The target is a bacterial MmcQ/YjbR family DNA-binding protein.

Target sequence: MEHPPPAELTDPDLIALRDFALGLPDAVETLPWGERAWGVRKKNFAFFHTGEHGVSLTCKLPESRYAVEHLPYVKPAGYNLGKSGWMTATIPPGEKVPVDELLDWLDESYRAVAPKTLVKALDARET

Starting minibinder sequence: PEEEVFSEEEIQEILDEAEEILEEFRDDPDPDEEFGLYLWMAEHALARYFRERGADTAASRRLARRIIRVLAGLLRRLRRLIRRRRRR

Folding the sequences together gives this model.
């Protein structure tokens, strides 16, 4: 089944999330079935979906999962992925995107998924 | 009266078996995280397909989830059957 490519991002908040994710060391975007996946060294650290439902971001949060699961827009991912820390934030249309929170998600997920040498490179950028 | 492709009892048995199979994956310490991600992505793709055909968002997710969970169970059964044939 063919899928149209995802719509271009025009909302500055969403562009900020994408730019941050793709600015991480060796991060790439793929469209496995027409939806954005952000990965490093052949492993995905984020899934970013937009549409009439609003915006969703799914990330691996082994450290923050217990804190974020109480947020009204957060649910664990199915298929036993919540056990691994995968959480989905879903922001309906017209609601404010919590950009600072979701940037933290991208950073934590990248650090959980990427090889240690790339995490170390990321740490060096922040000092 | 029971000449449907799947009776309600048969559908319930399929769903029960699929849940049992998924429960086995629940406790594994990520031997199949990549497979779980694949299933998660397939559910979302199928849910999008249903929404594009007019189902509401909740119904689309519910139907897609049921379908993908059943297919995952069938794929596990098929893998066992294939392994049996290879072990002649």
């Amino acid at each position: 089944m063919e899928h149209p490519p995802p719509a271009e991002l025009t909302d500055p908040d969403l562009i900020a999330l994408r730019d941050f994710a793709l600015g991480l060391p060796d991060a790439v975007e793929t469209l496995p079935w027409g939806e954005r996946a952000w990965g490093v060294r052949k492993k995905n650290f984020a899934f970013f979906h937009t549409g009439e439902h609003g915006v969703s971001l799914t990330c691996k949060l082994p450290e923050s999962r217990y804190a974020v699961e109480h947020l009204p827009y957060v649910k664990p991912a199915g298929y036993n992925l919540g056990k691994s820390g995968w959480m989905t934030a879903t922001i309906p249309p017209g609601e404010k995107v919590p950009v600072d929170e979701l940037l933290d998600w991208l950073d934590e997920s990248y650090r959980a998924v990427a090889p240690k040498t790339l995490v170390k490179a990321l740490d060096a950028r922040e000092t | 009266p029971e000449e449907e492709v799947f009776s309600e009892e048969e559908i319930q048995e399929i769903l029960d078996e699929a849940e049992e199979i998924l429960e086995e994956f629940r406790d594994d310490p990520d031997p199949d995280e990549e497979f779980g991600l694949y299933l998660w992505m397939a559910e979302h793709a199928l849910a999008r397909y249903f929404r594009e055909r007019g189902a509401d968002t909740a119904a689309s997710r519910r139907l897609a989830r049921r379908i993908i969970r059943v297919l995952a169970g069938l794929l596990r059964r098929l893998r066992r059957l294939i392994r049996r044939r290879r072990r002649r």

All structures and binding effects reported here are computed predictions, not laboratory measurements.

## Variant 1: L37W

L37W, placed in the starting design, shifts predicted binding unfavorably. Leu37, on binder helix 2, rests against target Phe47, Leu81 and Trp86. With tryptophan, no reliable binding arrangement emerges, suggesting that this hydrophobic site has too little room for an indole ring. The starting design remains the template, the best design so far and the basis for the next substitution.

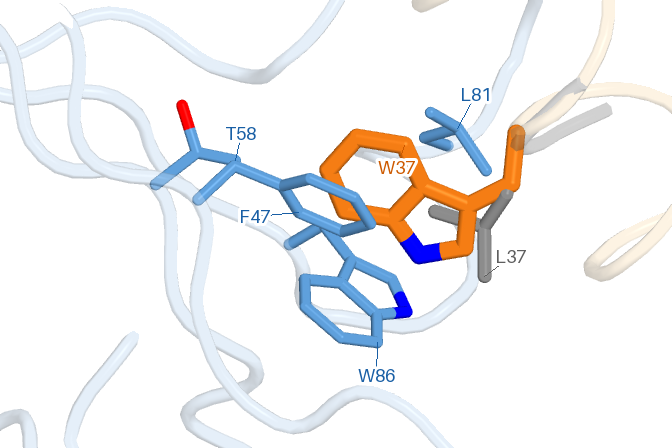
L37W beside target Phe47, Thr58, Leu81 and Trp86, with the old side chain gray, the new one orange and target residues blue. Each close-up shows one of several predicted models, with close polar atoms joined by dashes; a bond that most other predictions lack is treated as absent in the text.

## Variant 2: E33F

The E33F substitution seems to hurt predicted binding severely. Binder Glu33, on helix 2, forms a salt bridge with target Lys60 and both touches and hydrogen-bonds to target Trp86. Phenylalanine can supply neither polar interaction, which may explain why the modelled complex becomes uncertain.

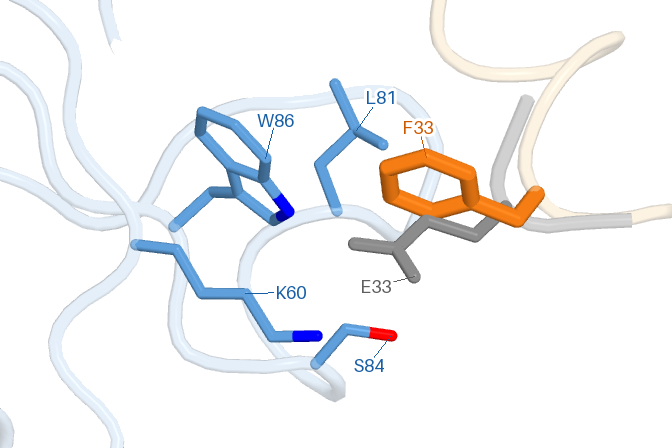
E33F with target Lys60, Leu81, Ser84 and Trp86.

## Variant 3: E43Q

For E43Q, the computed verdict is a loss. Glu43, on binder helix 2, lies against Tyr79 in a target loop and hydrogen-bonds to it. Glutamine has nearly the same shape, yet the variant cannot be placed with confidence. A charged carboxylate may suit the tyrosine better than a neutral amide does.

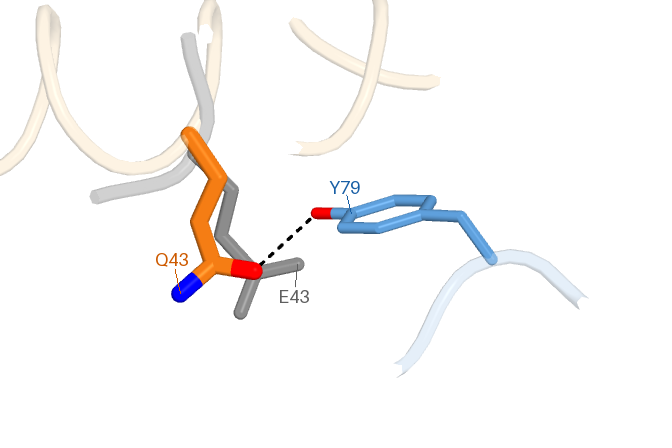
E43Q with target Tyr79.

## Variant 4: R51E

Introducing R51E into the template shifts predicted binding favorably. Neither arginine nor glutamate at this helix 2 position touches the target consistently, so the contacts do not explain the gain. The charge reversal might act on the binder's own helix or on longer-range electrostatics. R51E is carried forward in the new template.

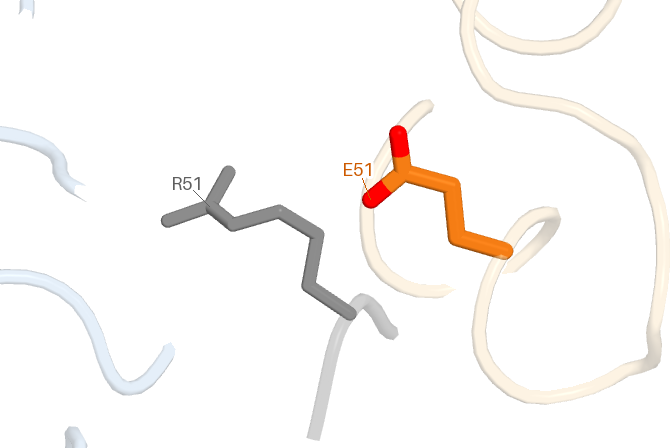
R51E, with the previous binder superimposed on the new pose and no target residue near enough to draw.

## Variant 5: H44M

The H44M substitution appears to weaken modelled binding. His44, on binder helix 2, contacts target Trp33 and His49, whereas methionine here reaches only His49. Binder Trp40 also loses target Trp33, although binder Leu37 gains contact with target Phe47. Poorer coverage of Trp33 may account for the decline in this background, and the template is unchanged.

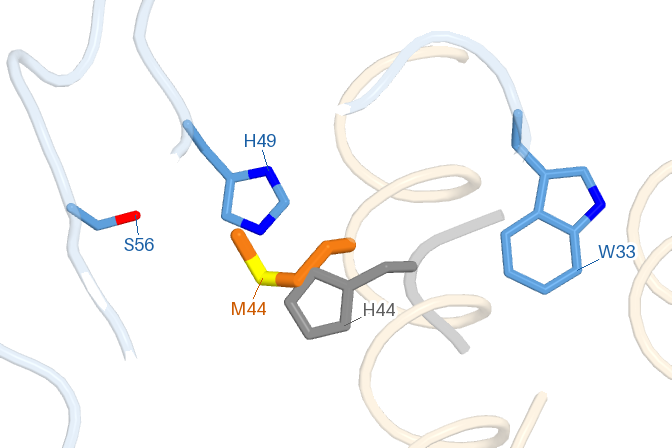
H44M with target Trp33, His49 and Ser56.

## Variant 6: L39A

L39A registers as a large predicted loss. Leu39, on binder helix 2, provides a nonpolar surface for target Tyr79, and the alanine variant has no dependable docking position. A methyl group is probably too short to support the ring.

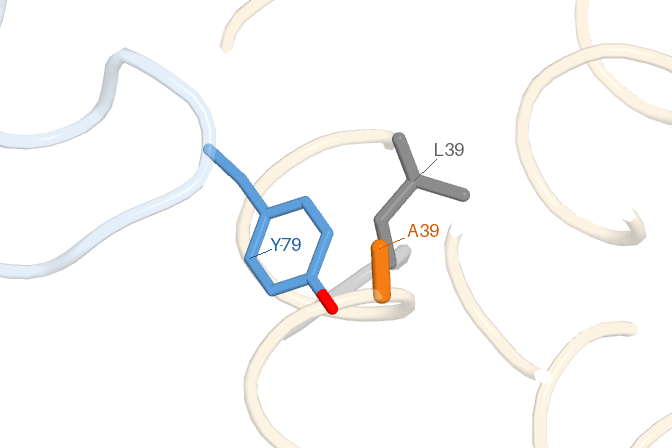
L39A with target Tyr79.

## Variant 7: E43D

E43D moves the template's computed binding in an unfavorable direction. Aspartate keeps both the hydrogen bond and the packing with target Tyr79, but the binder shifts. Binder Trp40 and His44 lose target Trp33, while binder Arg48 picks up target His49. The shorter acid may reach the tyrosine only at the expense of the fit elsewhere.

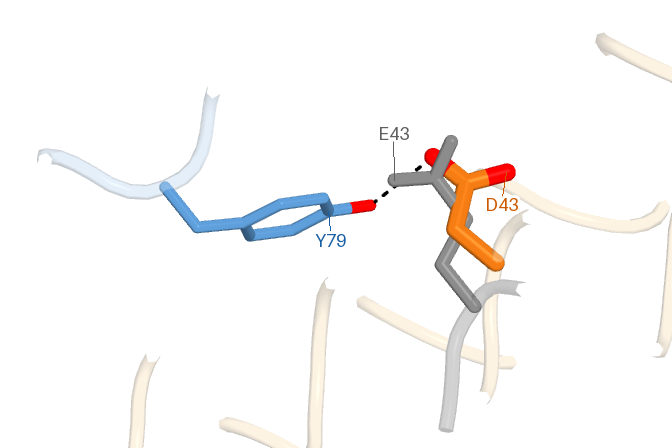
E43D with target Tyr79.

## Variant 8: E43Y

The E43Y substitution seems to do considerable harm to predicted binding. A bulky, neutral ring replaces the acid that hydrogen-bonds to target Tyr79, and no trustworthy complex results. Together with the glutamine and aspartate variants, this suggests that both charge and size matter at binder position 43.

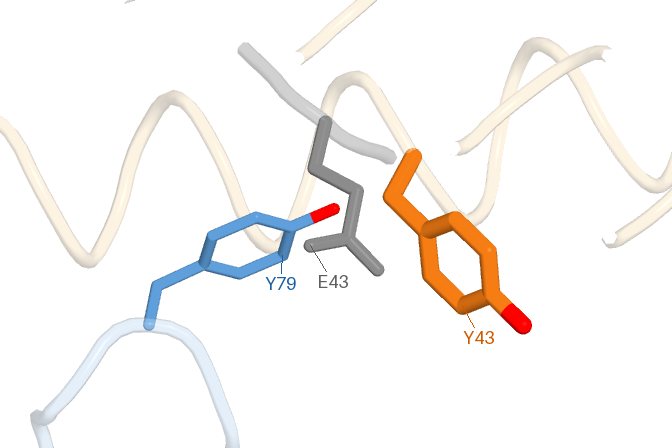
E43Y with target Tyr79.

## Variant 9: E10V, E43D and T57L

For E10V, E43D and T57L together, the computed verdict is a loss. Binder position 10, on helix 1, has no lasting target contact with either side chain. Leu57, in a binder loop, only grazes target His53, where threonine had no stable partner. Asp43 retains target Tyr79, but the binder again moves, and its Trp40 and His44 lose target Trp33. Helix 1 gains contacts with target Met1 and His3, but the overall pattern resembles E43D alone, and the template stands.

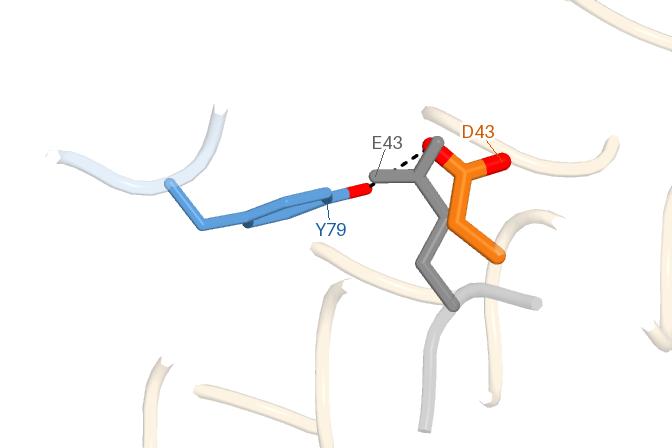
E43D with target Tyr79.

## Variant 10: H44I, R48Y and Y49L

H44I, R48Y and Y49L, placed together on helix 2 of the template, shift predicted binding very unfavorably. Binder His44 originally contacts target Trp33 and His49. Binder Arg48 touches target His3, hydrogen-bonds to the Trp33 backbone and forms a salt bridge with Glu35, while binder Tyr49 has no regular partner. The variant yields no reliable arrangement, and the effect cannot be assigned to any one substitution.

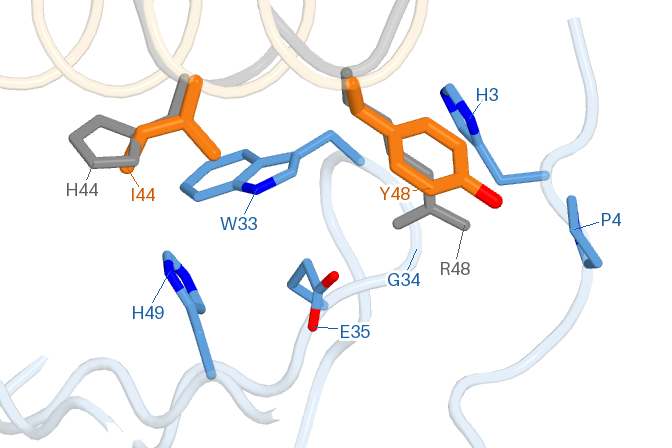
R48Y and H44I superimposed on the earlier design's pose, with target His3, Pro4, Trp33, Gly34, Glu35 and His49.

## Variant 11: P31V, Y38F and H44M

The combination of P31V, Y38F and H44M seems to help predicted binding greatly. Val31, in the binder loop before helix 2, forms a backbone hydrogen bond with target Asn80, where proline made no persistent contact. Position 38, on helix 2, has no steady target contact as either tyrosine or phenylalanine. Met44 now touches both target Trp33 and His49, as histidine did.

The binder repositions, bringing Leu22 and Arg26 of helix 1 onto target Tyr79, while Ile68 of helix 3 leaves that ring. Because H44M alone was unfavorable, its effect may depend on its companions, and this variant cannot apportion the credit. All three substitutions join R51E in the new template.

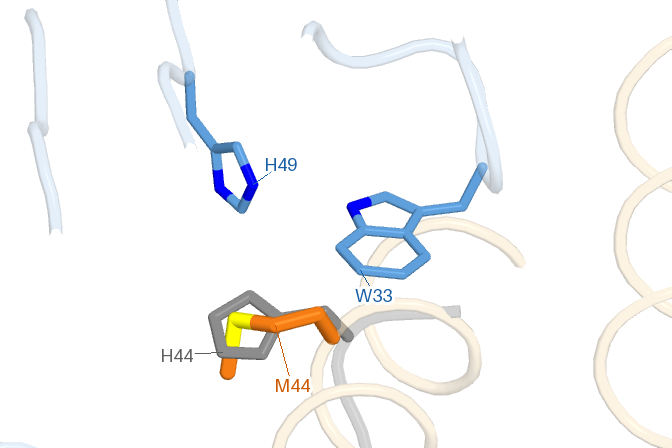
H44M with target Trp33 and His49.

## Variant 12: R26V

R26V registers as a large computed loss. Arg26, on binder helix 1, lies against target Tyr79 and hydrogen-bonds to it, whereas valine makes no sustained contact. The binder shifts, its Ile68 replaces Leu22 at the tyrosine, and its Pro29 and Val31 lose their backbone hydrogen bonds to target Asn80. The long, polar arginine probably helps hold this part of the binder against the target loop.

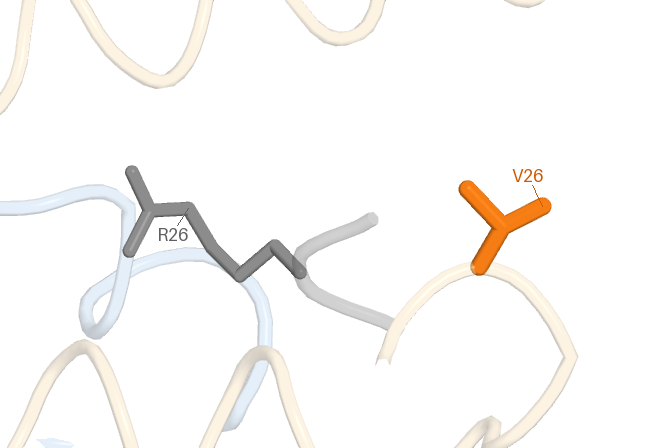
R26V, with the previous binder superimposed on the new pose and no target residue in drawing range.

## Variant 13: A45F

Placing A45F in the template shifts modelled binding sharply for the worse. Ala45, on binder helix 2, touches target Trp33, and phenylalanine extends this contact to Pro32. However, binder Met44 loses target His49, and binder Arg66 loses its hydrogen bond to the backbone of target Leu31. The larger ring may wedge the surfaces apart, so its extra contact brings no net benefit.

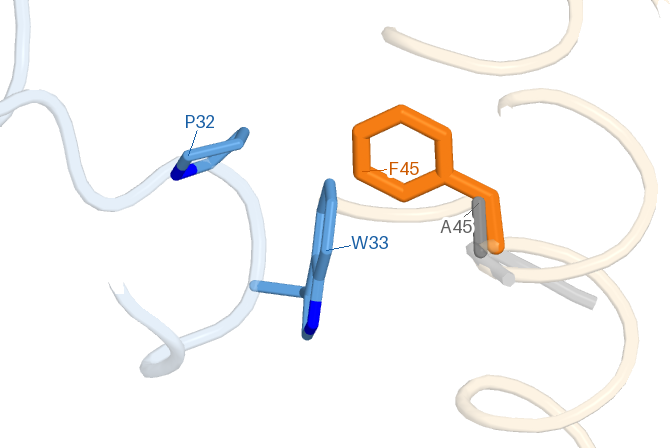
A45F with target Pro32 and Trp33.

## Variant 14: R48Q

The R48Q substitution seems to do essentially nothing to predicted binding. Binder Arg48 lies along target Trp33, Gly34 and Glu35, with a hydrogen bond to the Trp33 backbone and a salt bridge to Glu35. Glutamine retains only the packing on Trp33, and the bond from binder Arg66 to target Leu31 also disappears. These polar interactions evidently add little, perhaps because water competes for them. The template keeps arginine.

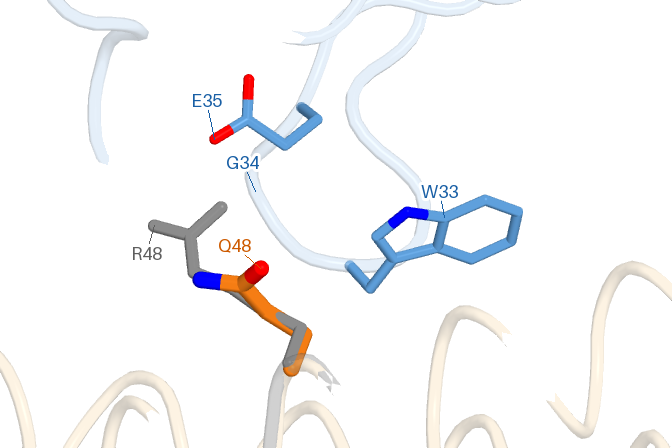
R48Q with target Trp33, Gly34 and Glu35.

## Variant 15: L39Y

For L39Y, the predicted verdict is a large loss. Tyrosine replaces the binder leucine that supports target Tyr79, and the position of the binder becomes uncertain. Since alanine is also strongly disfavored, the site appears to prefer a nonpolar side chain of intermediate size.

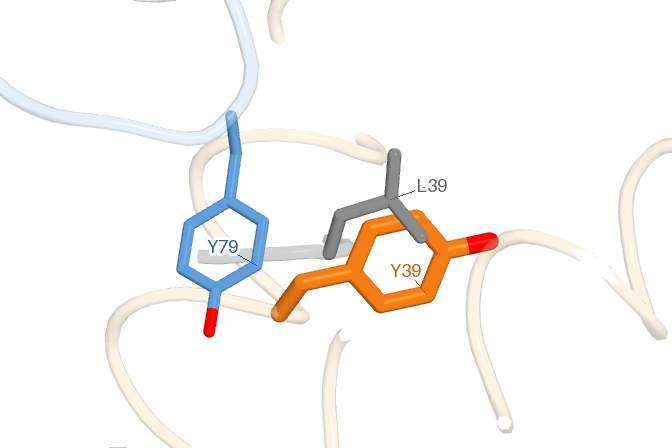
L39Y with target Tyr79.

## Variant 16: M44R

M44R, introduced into the template, shifts computed binding very unfavorably. Binder Met44 contacts target Trp33 and His49, but arginine leaves both and only brushes Glu35. Binder Trp40 and Arg48 also lose their packing on Trp33, which instead meets binder Val70 and Leu74. A long, charged side chain seems poorly suited to this aromatic patch.

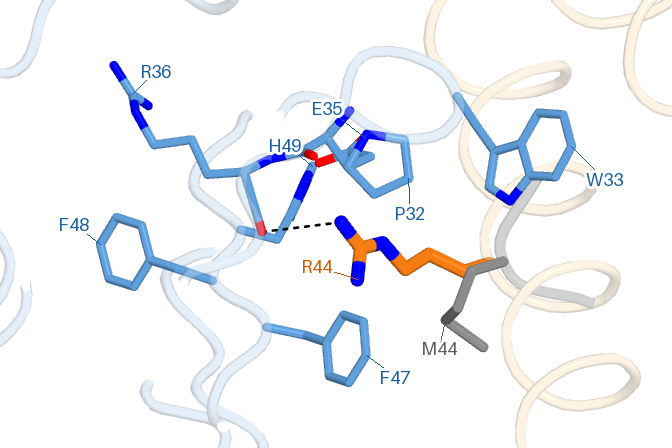
M44R with target Pro32, Trp33, Glu35, Arg36, Phe47, Phe48 and His49.

## Variant 17: V31P

The V31P substitution appears to hurt predicted binding severely. Restoring the original proline removes the backbone hydrogen bond to target Asn80, the binder moves, and its Leu22 and Arg26 leave target Tyr79. This reversion isolates Val31 as an important part of the gain in variant 11. Proline lacks a backbone NH and restricts the loop's shape, either of which could contribute.

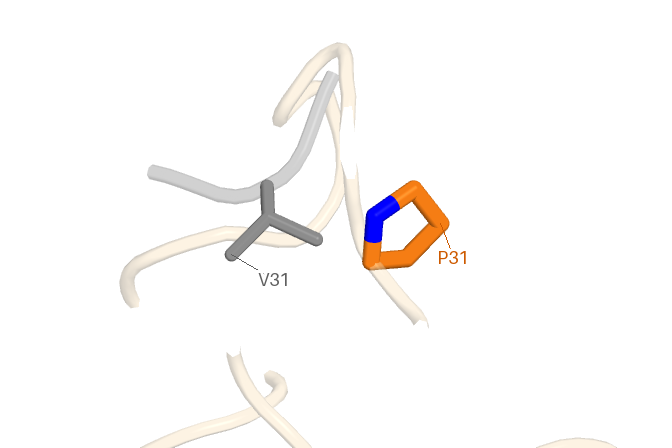
V31P, with the previous binder superimposed on the new pose and no target residue close enough to show.

## Variant 18: V31T, E33Q and I67Y

V31T, E33Q and I67Y together register as a large predicted loss. In the template, binder Val31 bonds to target Asn80, binder Glu33 engages target Lys60, Ser84 and Trp86, and Ile67 on binder helix 3 rests on target Trp33. No credible complex is obtained for the variant. Glutamine cannot form the Lys60 salt bridge, but the added polarity at position 31 or bulk at position 67 could also be responsible.

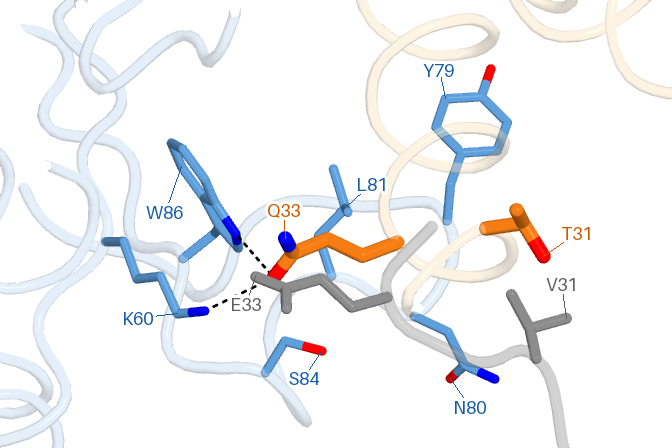
E33Q and V31T with target Lys60, Tyr79, Asn80, Leu81, Ser84 and Trp86.

## Variant 19: V31D

V31D, placed in the template, shifts predicted binding strongly in the unfavorable direction. Aspartate loses the backbone bond to target Asn80 and makes only marginal contact with target Lys43. The binder shifts, again taking Leu22 and Arg26 off target Tyr79. Because aspartate has a backbone NH, that group alone is not enough, and valine's branched, nonpolar side chain probably helps position the loop.

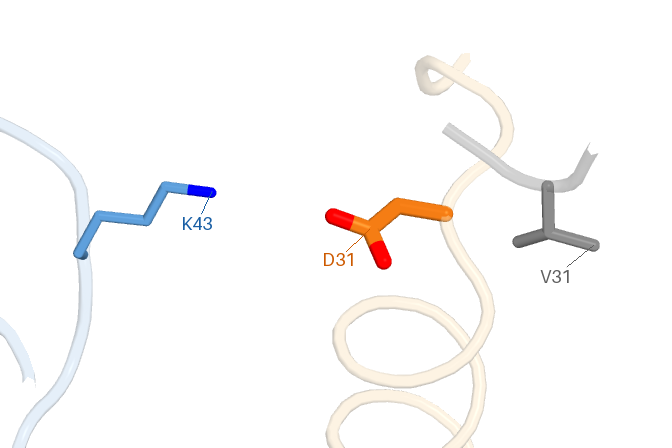
V31D with target Lys43, with the previous binder superimposed on the new pose.

## Final design and target preferences

The best design is variant 11, which differs from the start by P31V, Y38F, H44M and R51E. It has a confidently modelled interface and far better predicted binding than the starting design.

Final sequence: PEEEVFSEEEIQEILDEAEEILEEFRDDPDVDEEFGLFLWMAEMALARYFEERGADTAASRRLARRIIRVLAGLLRRLRRLIRRRRRR

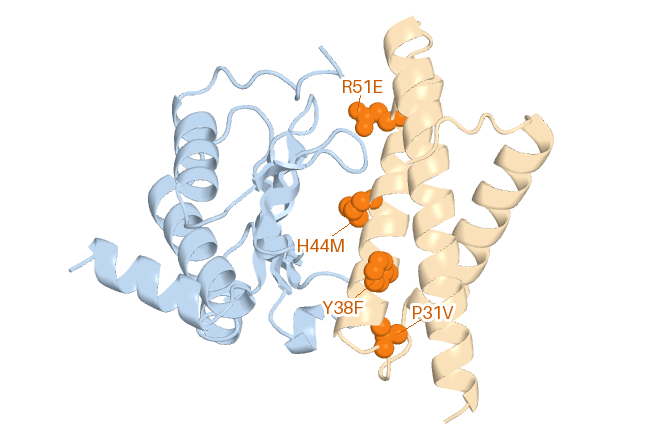
The complete final complex, with the target pale blue, the binder pale orange and side chains that differ from the start shown as orange spheres.

The predictions favor a binder that closely surrounds the target's Tyr79 and Asn80 loop. This calls for a medium-sized aliphatic residue at binder position 39, a full-length glutamate at 43 and a long hydrogen-bonding arginine at 26, with Leu22 alongside. Valine is preferred to proline or aspartate at 31, where the backbone meets Asn80.

On the neighboring surface, the predictions favor an acidic binder residue 33 facing target Lys60 and Trp86, and leucine at 37 against target Leu81 and Trp86. Binder Trp40 and Met41 cover target Phe47 and Trp33, although neither was varied. Target Trp33 is also served by a small residue at binder position 45 and an uncharged one at 44 that reaches His49 as well. Methionine fills that role in the final background, but not when introduced alone.

The substitutions to avoid are large aromatics at binder positions 33, 37, 39, 43 and 45, shorter side chains at 26, 39 and 43, a neutral amide at 43, and arginine at 44. Position 48 tolerates glutamine and the loss of its salt bridge, while glutamate at 51 is favored for reasons the contacts do not reveal.